Biochemist: The target is FAM136A, with this sequence: MAEEQQNRLQNAIDTMVKSLERDNIRKMQGKMFRCSAQCCEDNGASMQQVHHCIERCHTPLAQAQSLVTNELERFQNRLARCTMHCNDKAKDSFDSGSKEAQVKAQLEGCVIKCAEEHMNLIPSMTKKLKDALAQADK

The starting nanobody, numbered sequentially along its chain, is: DVQLVESGGGLVQPGGSLRLSCAASESALEKKHQAWYRQGPGEQRELVAVIHIRHVVNYADSVKGRFTISRDNAKNMVYLLMSNLRPEDTAVYYCNRNSRMPWGQGTQVTVSS

Structural biologist: All the structures and binding outcomes here are computed predictions, not measurements.

Biochemist: The first design combines I53D, R54Q, S99V and R100P. In the nanobody's CDR2, I53 rests on target K18 and R54 forms a salt bridge with E21. In CDR3, S99 lies against target L79 and A80, while R100 hydrogen-bonds to N7 and Q10. Does the set push affinity up or down?

Structural biologist: Down, by the prediction, with no reliable binding arrangement. Losing the salt bridge or stiffening CDR3 with proline could matter, but the mutations can't be judged separately.

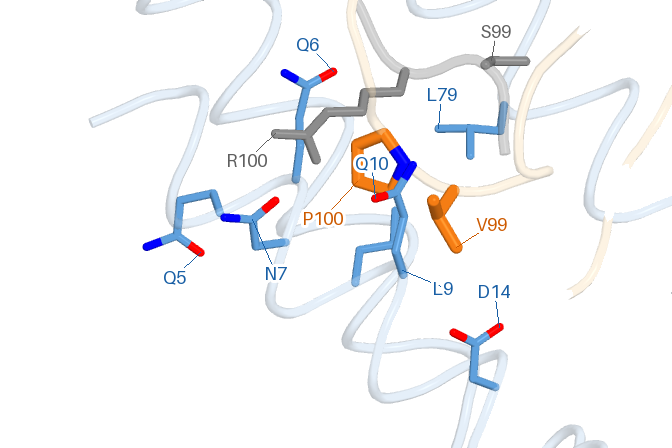
R100P and S99V near target Q6, N7, Q10 and L79, with old side chains gray, new ones orange and target residues blue. Throughout, dashed lines are the polar contacts of just the one model drawn; the discussion ignores those that don't recur across predictions.

Biochemist: Take S99F alone. The serine also hydrogen-bonds to the backbone of target A80. Does this make a better or a worse binder?

Structural biologist: A worse one, as modelled, and its placement is uncertain. Phenylalanine lacks the hydroxyl and may be too bulky to sit so close to the target helix.

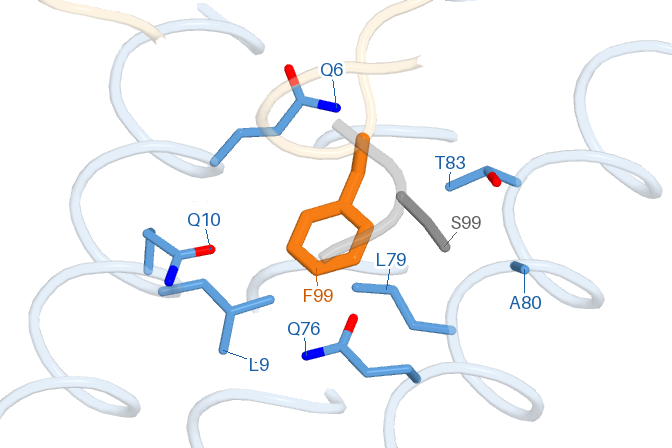
S99F with target Q76, L79, A80 and T83.

Biochemist: In CDR1, K32 only grazes target D14. Is the K32A variant a stronger binder?

Structural biologist: Yes, it's predicted to be much stronger, and it becomes the best design so far. The alanine makes no lasting contact, but the interface adjusts around it. Nanobody H33 and Y37 now meet target Q76 and A80 respectively, and R45 forms a salt bridge with D88. Meanwhile nanobody H52 leaves target L72, I53 leaves K18, and R97 loses its backbone hydrogen bond to Q10. Perhaps removing a long, little-used side chain lets the nanobody seat better.

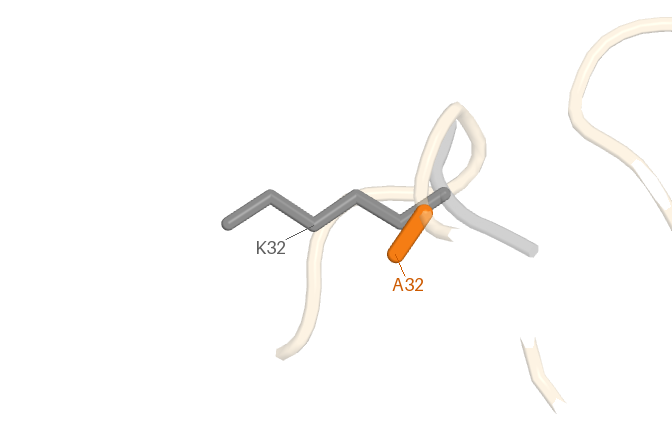
K32A, with no target residue near enough to be drawn.

Biochemist: With K32A carried forward, R100 lies against target Q6 and hydrogen-bonds to N7 and Q10. Give me a call on R100F: keep, cut, or indifferent?

Structural biologist: Cut; predicted binding worsens sharply, and no dependable pose emerges. A phenyl ring can't make those hydrogen bonds, so it probably suits this amide-rich patch poorly.

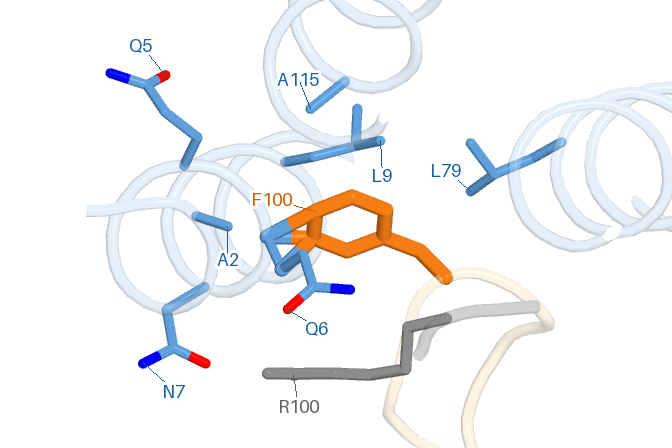
R100F with target Q5, Q6, N7 and L9.

Biochemist: Next come H33Y, V56I, N98T and S99R. H33 touches target Q76, V56 touches T69, and N98 hydrogen-bonds to Q10. S99 now hydrogen-bonds to Q76 and T83 and sits against L79 and A80. Do these move affinity up or down?

Structural biologist: Far down in the prediction, with no clear way of docking. Arginine may crowd the serine's close-fitting site, though any of the four could contribute.

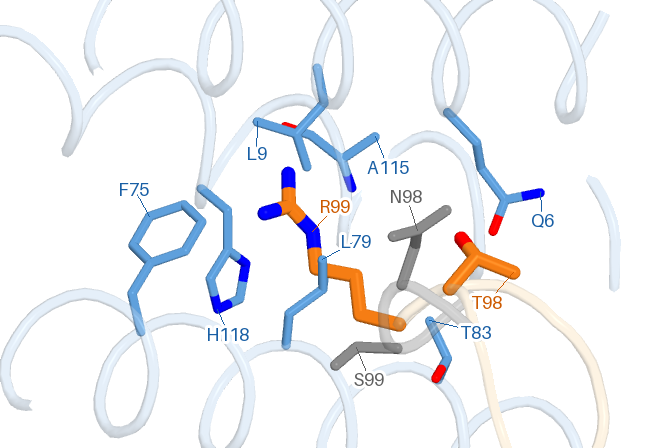
S99R and N98T with target Q6, L9, F75, L79 and T83.

Biochemist: H52, in CDR2, just brushes target T69 and E73. Does H52L turn this into a better or a worse binder?

Structural biologist: A much worse binder, the model suggests, and it can't be placed with confidence. Such light contacts don't explain that. The histidine might support the loop's shape or suit its polar neighbors better than leucine.

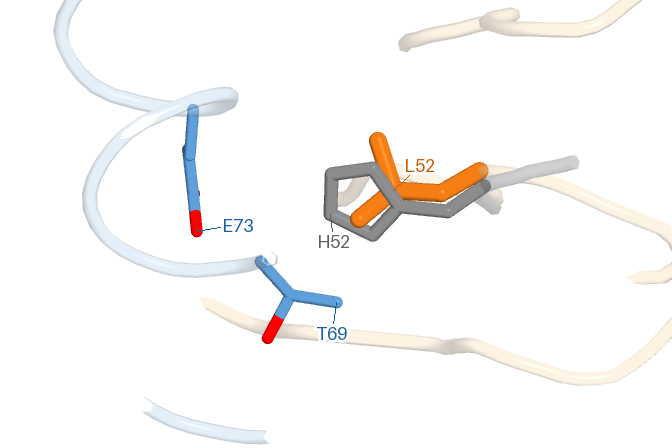
H52L with target T69 and E73.

Biochemist: Now try S99F with K32A present, where the serine hydrogen-bonds to both the side chain and backbone of target Q76. Is that variant stronger?

Structural biologist: No, it's expected to be far weaker, again without a trustworthy pose. The same loss of a hydroxyl and gain in bulk probably apply.

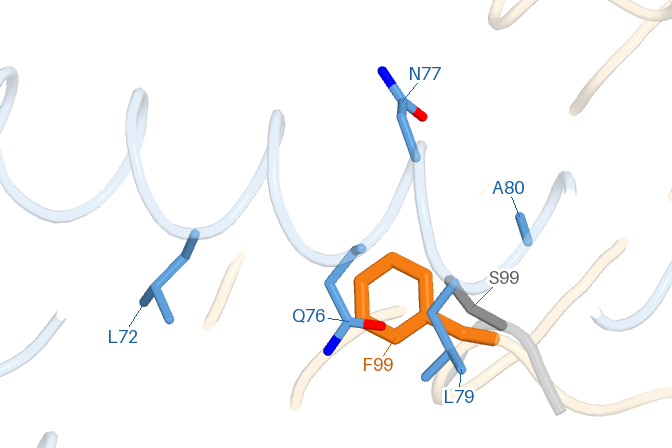
S99F with target L72, Q76, N77, L79 and A80.

Biochemist: In the best design so far, R54 rests against target E21. What's your call on R54Y: keep, cut, or indifferent?

Structural biologist: Cut; computed binding drops steeply and the docking becomes uncertain. A flexible, positive side chain plausibly suits that glutamate better than a neutral ring.

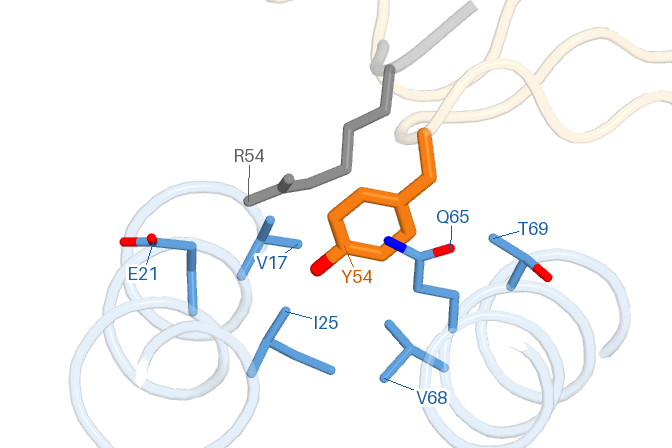
R54Y with target V17, E21, I25 and Q65.

Biochemist: Consider H33T, V56L, S99Y and M101G together. H33 and S99 contact target Q76, and V56 contacts T69. M101, in CDR3, lies against target N87, L107 and V111, and its backbone hydrogen-bonds to Q6. Does affinity go up or down?

Structural biologist: Well down, as predicted, with no convincing complex. Tyrosine may crowd position 99 while glycine gives up methionine's packing, but this design can't separate the effects.

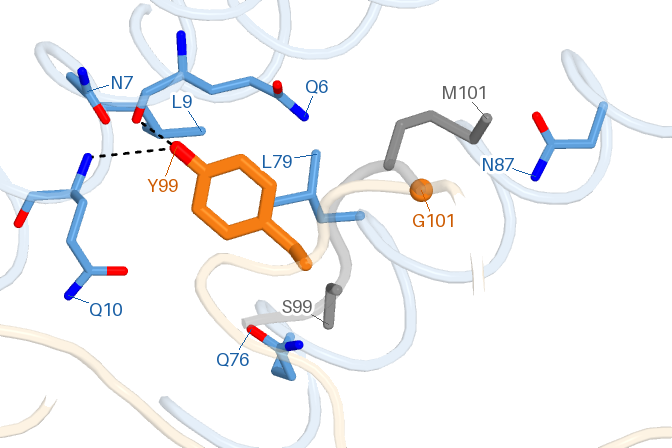
S99Y and M101G with target Q6, Q10, Q76, L79 and N87.

Biochemist: R100K keeps the positive charge at the residue that hydrogen-bonds to target N7 and Q10. Is the result a better or a worse binder?

Structural biologist: A far worse one in the model, which finds no secure placement. Charge alone seems insufficient. Arginine's broad, flat guanidinium can probably bridge neighboring amides in a way that lysine's single amino group can't.

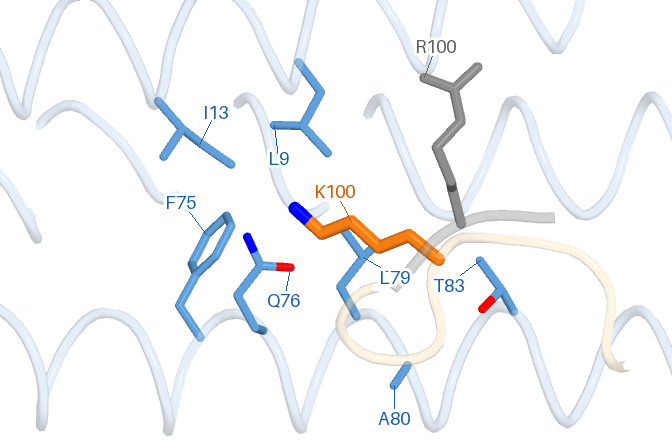
R100K with target L9, I13, Q76 and L79.

Biochemist: Now I53M, V56T, N98H and S99G. I53 has only a glancing contact with target V17, V56 touches T69, and N98 and S99 hydrogen-bond to Q10 and Q76 respectively. Is this variant stronger?

Structural biologist: No, it's predicted to bind far more weakly, and its position is unresolved. Glycine removes the serine's hydroxyl and may loosen CDR3, though the other mutations could matter as much.

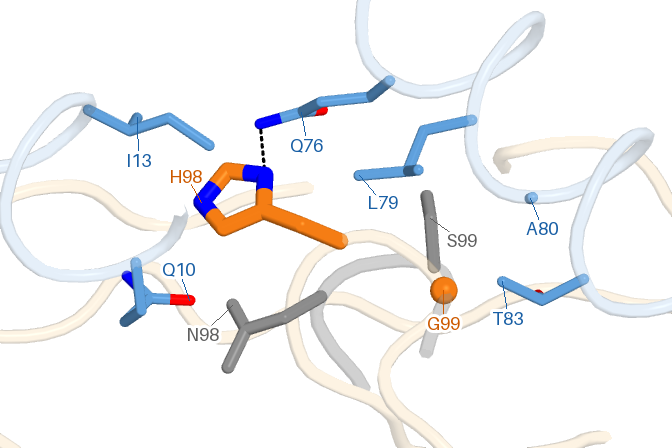
S99G and N98H with target Q10, I13, Q76 and A80.

Biochemist: M101G by itself removes the side chain lying against target N87, L107 and V111. Keep, cut, or indifferent?

Structural biologist: Cut; modelled binding is much worse, with no reliable pose. Glycine could still offer a backbone hydrogen bond to target Q6, so I suspect the lost hydrophobic packing or the added flexibility.

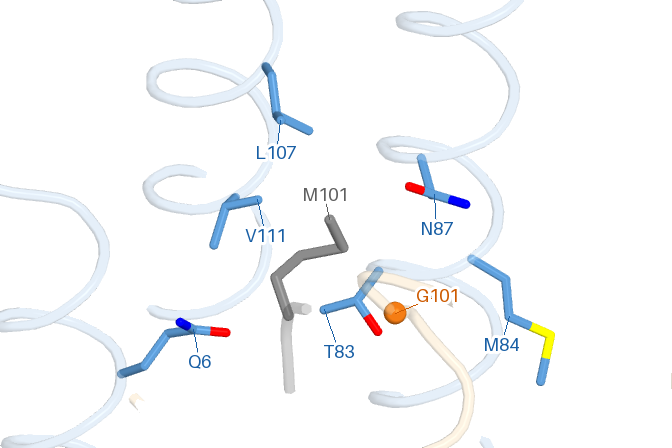
M101G with target Q6, T83, N87, L107 and V111.

Biochemist: N98 both rests on and hydrogen-bonds to target Q10. Does N98G push affinity up or down?

Structural biologist: Down a long way, by the prediction, and no arrangement stands out. Without a side chain here, CDR3 probably leaves a gap beside that glutamine and becomes floppier.

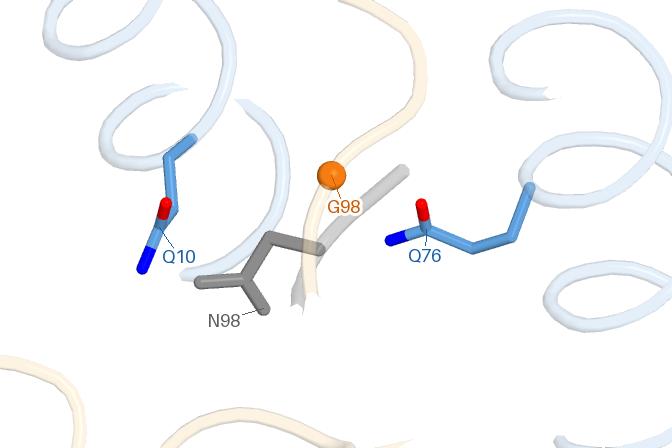
N98G with target Q10 and Q76.

Biochemist: S99T keeps a hydroxyl where serine hydrogen-bonds to target Q76 and nestles against L79 and A80. Does it give a better or a worse binder?

Structural biologist: A much worse binder, as computed, with no well-defined docking. A hydroxyl alone doesn't appear to be enough. Even threonine's extra methyl may crowd the site or alter the loop's preferred shape.

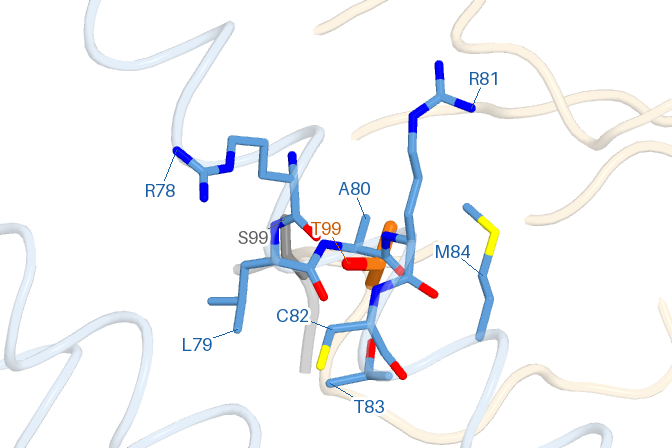
S99T with target L79, A80 and T83.

Biochemist: N98F puts an aromatic ring in place of the asparagine bonded to target Q10. Is that variant stronger?

Structural biologist: No, it's predicted to be much weaker, and the model can't settle on a complex. The ring may be too large or rigid for the available space.

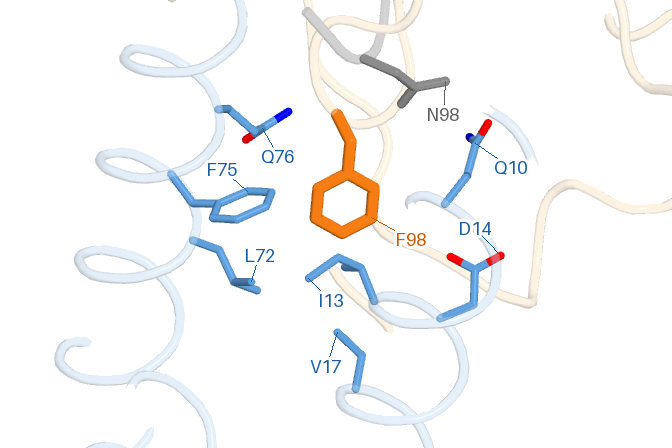
N98F with target Q10, I13, L72 and Q76.

Biochemist: Next are L29S, E30N, N58K and N98L. L29 and E30, in CDR1, have no persistent target contact. N58, in CDR2, hydrogen-bonds to target E73, and N98 to Q10. Keep, cut, or indifferent?

Structural biologist: Keep; predicted binding improves greatly, making this the best design so far. L98 lies against target Q10 and I13, K58 hydrogen-bonds to N70, N30 grazes K18, and S29 stays clear. Nanobody K31 now rests on target Q10, and the backbones of D1 and A32 hydrogen-bond to E3 and D14 respectively. Nanobody Y37 leaves target A80, and R45 leaves M84 and D88.

Leucine may fill a space that glycine leaves empty and phenylalanine overfills, and E30N removes a negative charge from a loop near target D14. Still, no single mutation can take the credit.

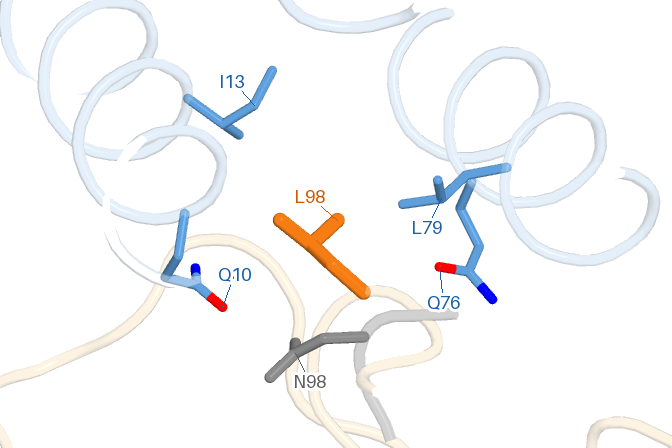
N98L with target Q10, I13, Q76 and L79.

Biochemist: On that design, try K31S, L98I, S99P and P102I. K31 forms a salt bridge with target D14, L98 touches Q10 and I13, S99 hydrogen-bonds to Q76, and P102 rests on M1. Does affinity go up or down?

Structural biologist: Steeply down in the prediction, and the nanobody shifts position. S31 meets target K18, while I98 only skims I13, L72 and Q76. P99 moves against target L9, Q10, I13 and F75, and I102 against A2, E3 and Q6. Nanobody H33 gains target V17 and L72, but A32 loses V17 and its hydrogen bond to D14. The new packing apparently can't replace the lost polar contacts, though I can't single out one mutation.

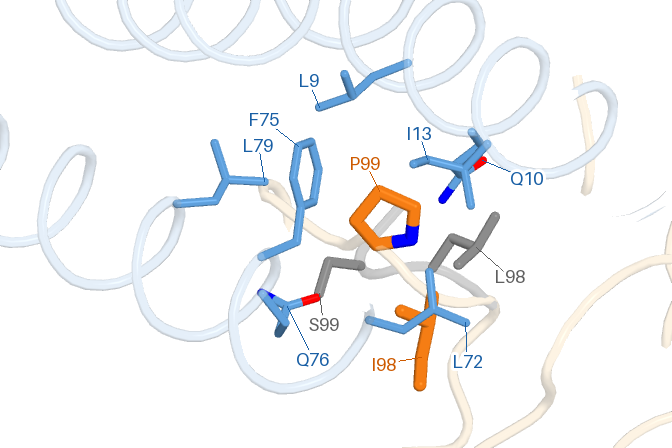
S99P and L98I with target L9, Q10, I13, F75 and Q76.

Biochemist: In the best design so far, R100 lies against target Q6 and hydrogen-bonds to N7. Does R100F make a better or a worse binder here?

Structural biologist: A far worse one is predicted, with no dependable pose. As before, the ring probably can't stand in for arginine's hydrogen bonding.

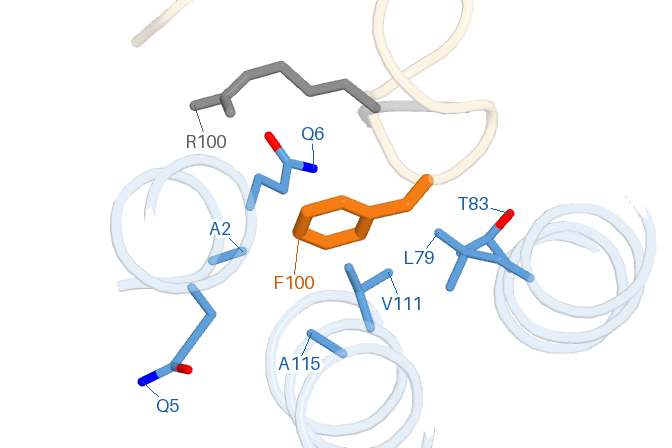
R100F with target A2, Q5, Q6 and L79.

Biochemist: Which design is best overall, and what does this target want?

Structural biologist: The one carrying L29S, E30N, K32A, N58K and N98L. It's predicted to bind far better than the start, although the modelled interface is only moderately certain. Its sequence is: DVQLVESGGGLVQPGGSLRLSCAASESASNKAHQAWYRQGPGEQRELVAVIHIRHVVKYADSVKGRFTISRDNAKNMVYLLMSNLRPEDTAVYYCNRLSRMPWGQGTQVTVSS

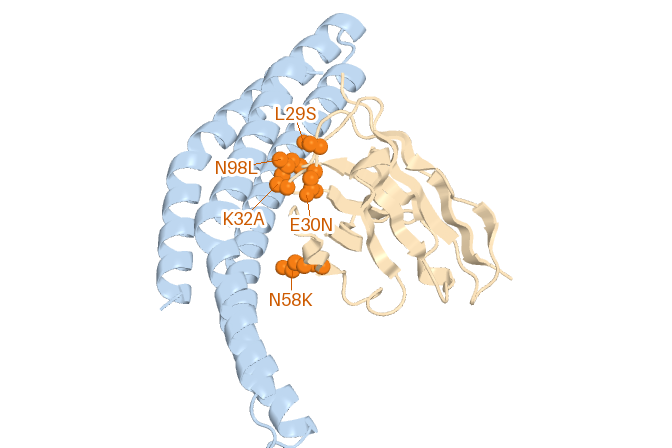
The whole final complex, with the target pale blue, the nanobody pale orange and side chains that differ from the start as orange spheres.

The predictions favor a closely fitted CDR3 against the target's helices. That means serine at 99 for target Q76 and A80, arginine at 100 for Q6 and N7, and methionine at 101 for T83 and V111. Leucine at 98 appears to suit target Q10 and I13, though it is only seen alongside other mutations.

In CDR1 they favor a small alanine at 32, near target D14 and V17. In CDR2 they favor histidine at 52, against target T69 and L72, and arginine at 54, paired with E21. Nanobody K31 and K58 add polar contacts with target D14 and N70, but their individual value is untested.

They argue against phenylalanine at nanobody positions 98 to 100, glycine at 98 or 101, leucine at 52 and tyrosine at 54. Even the conservative S99T and R100K fare poorly, so this surface seems to need the right side-chain shape as well as the right chemistry.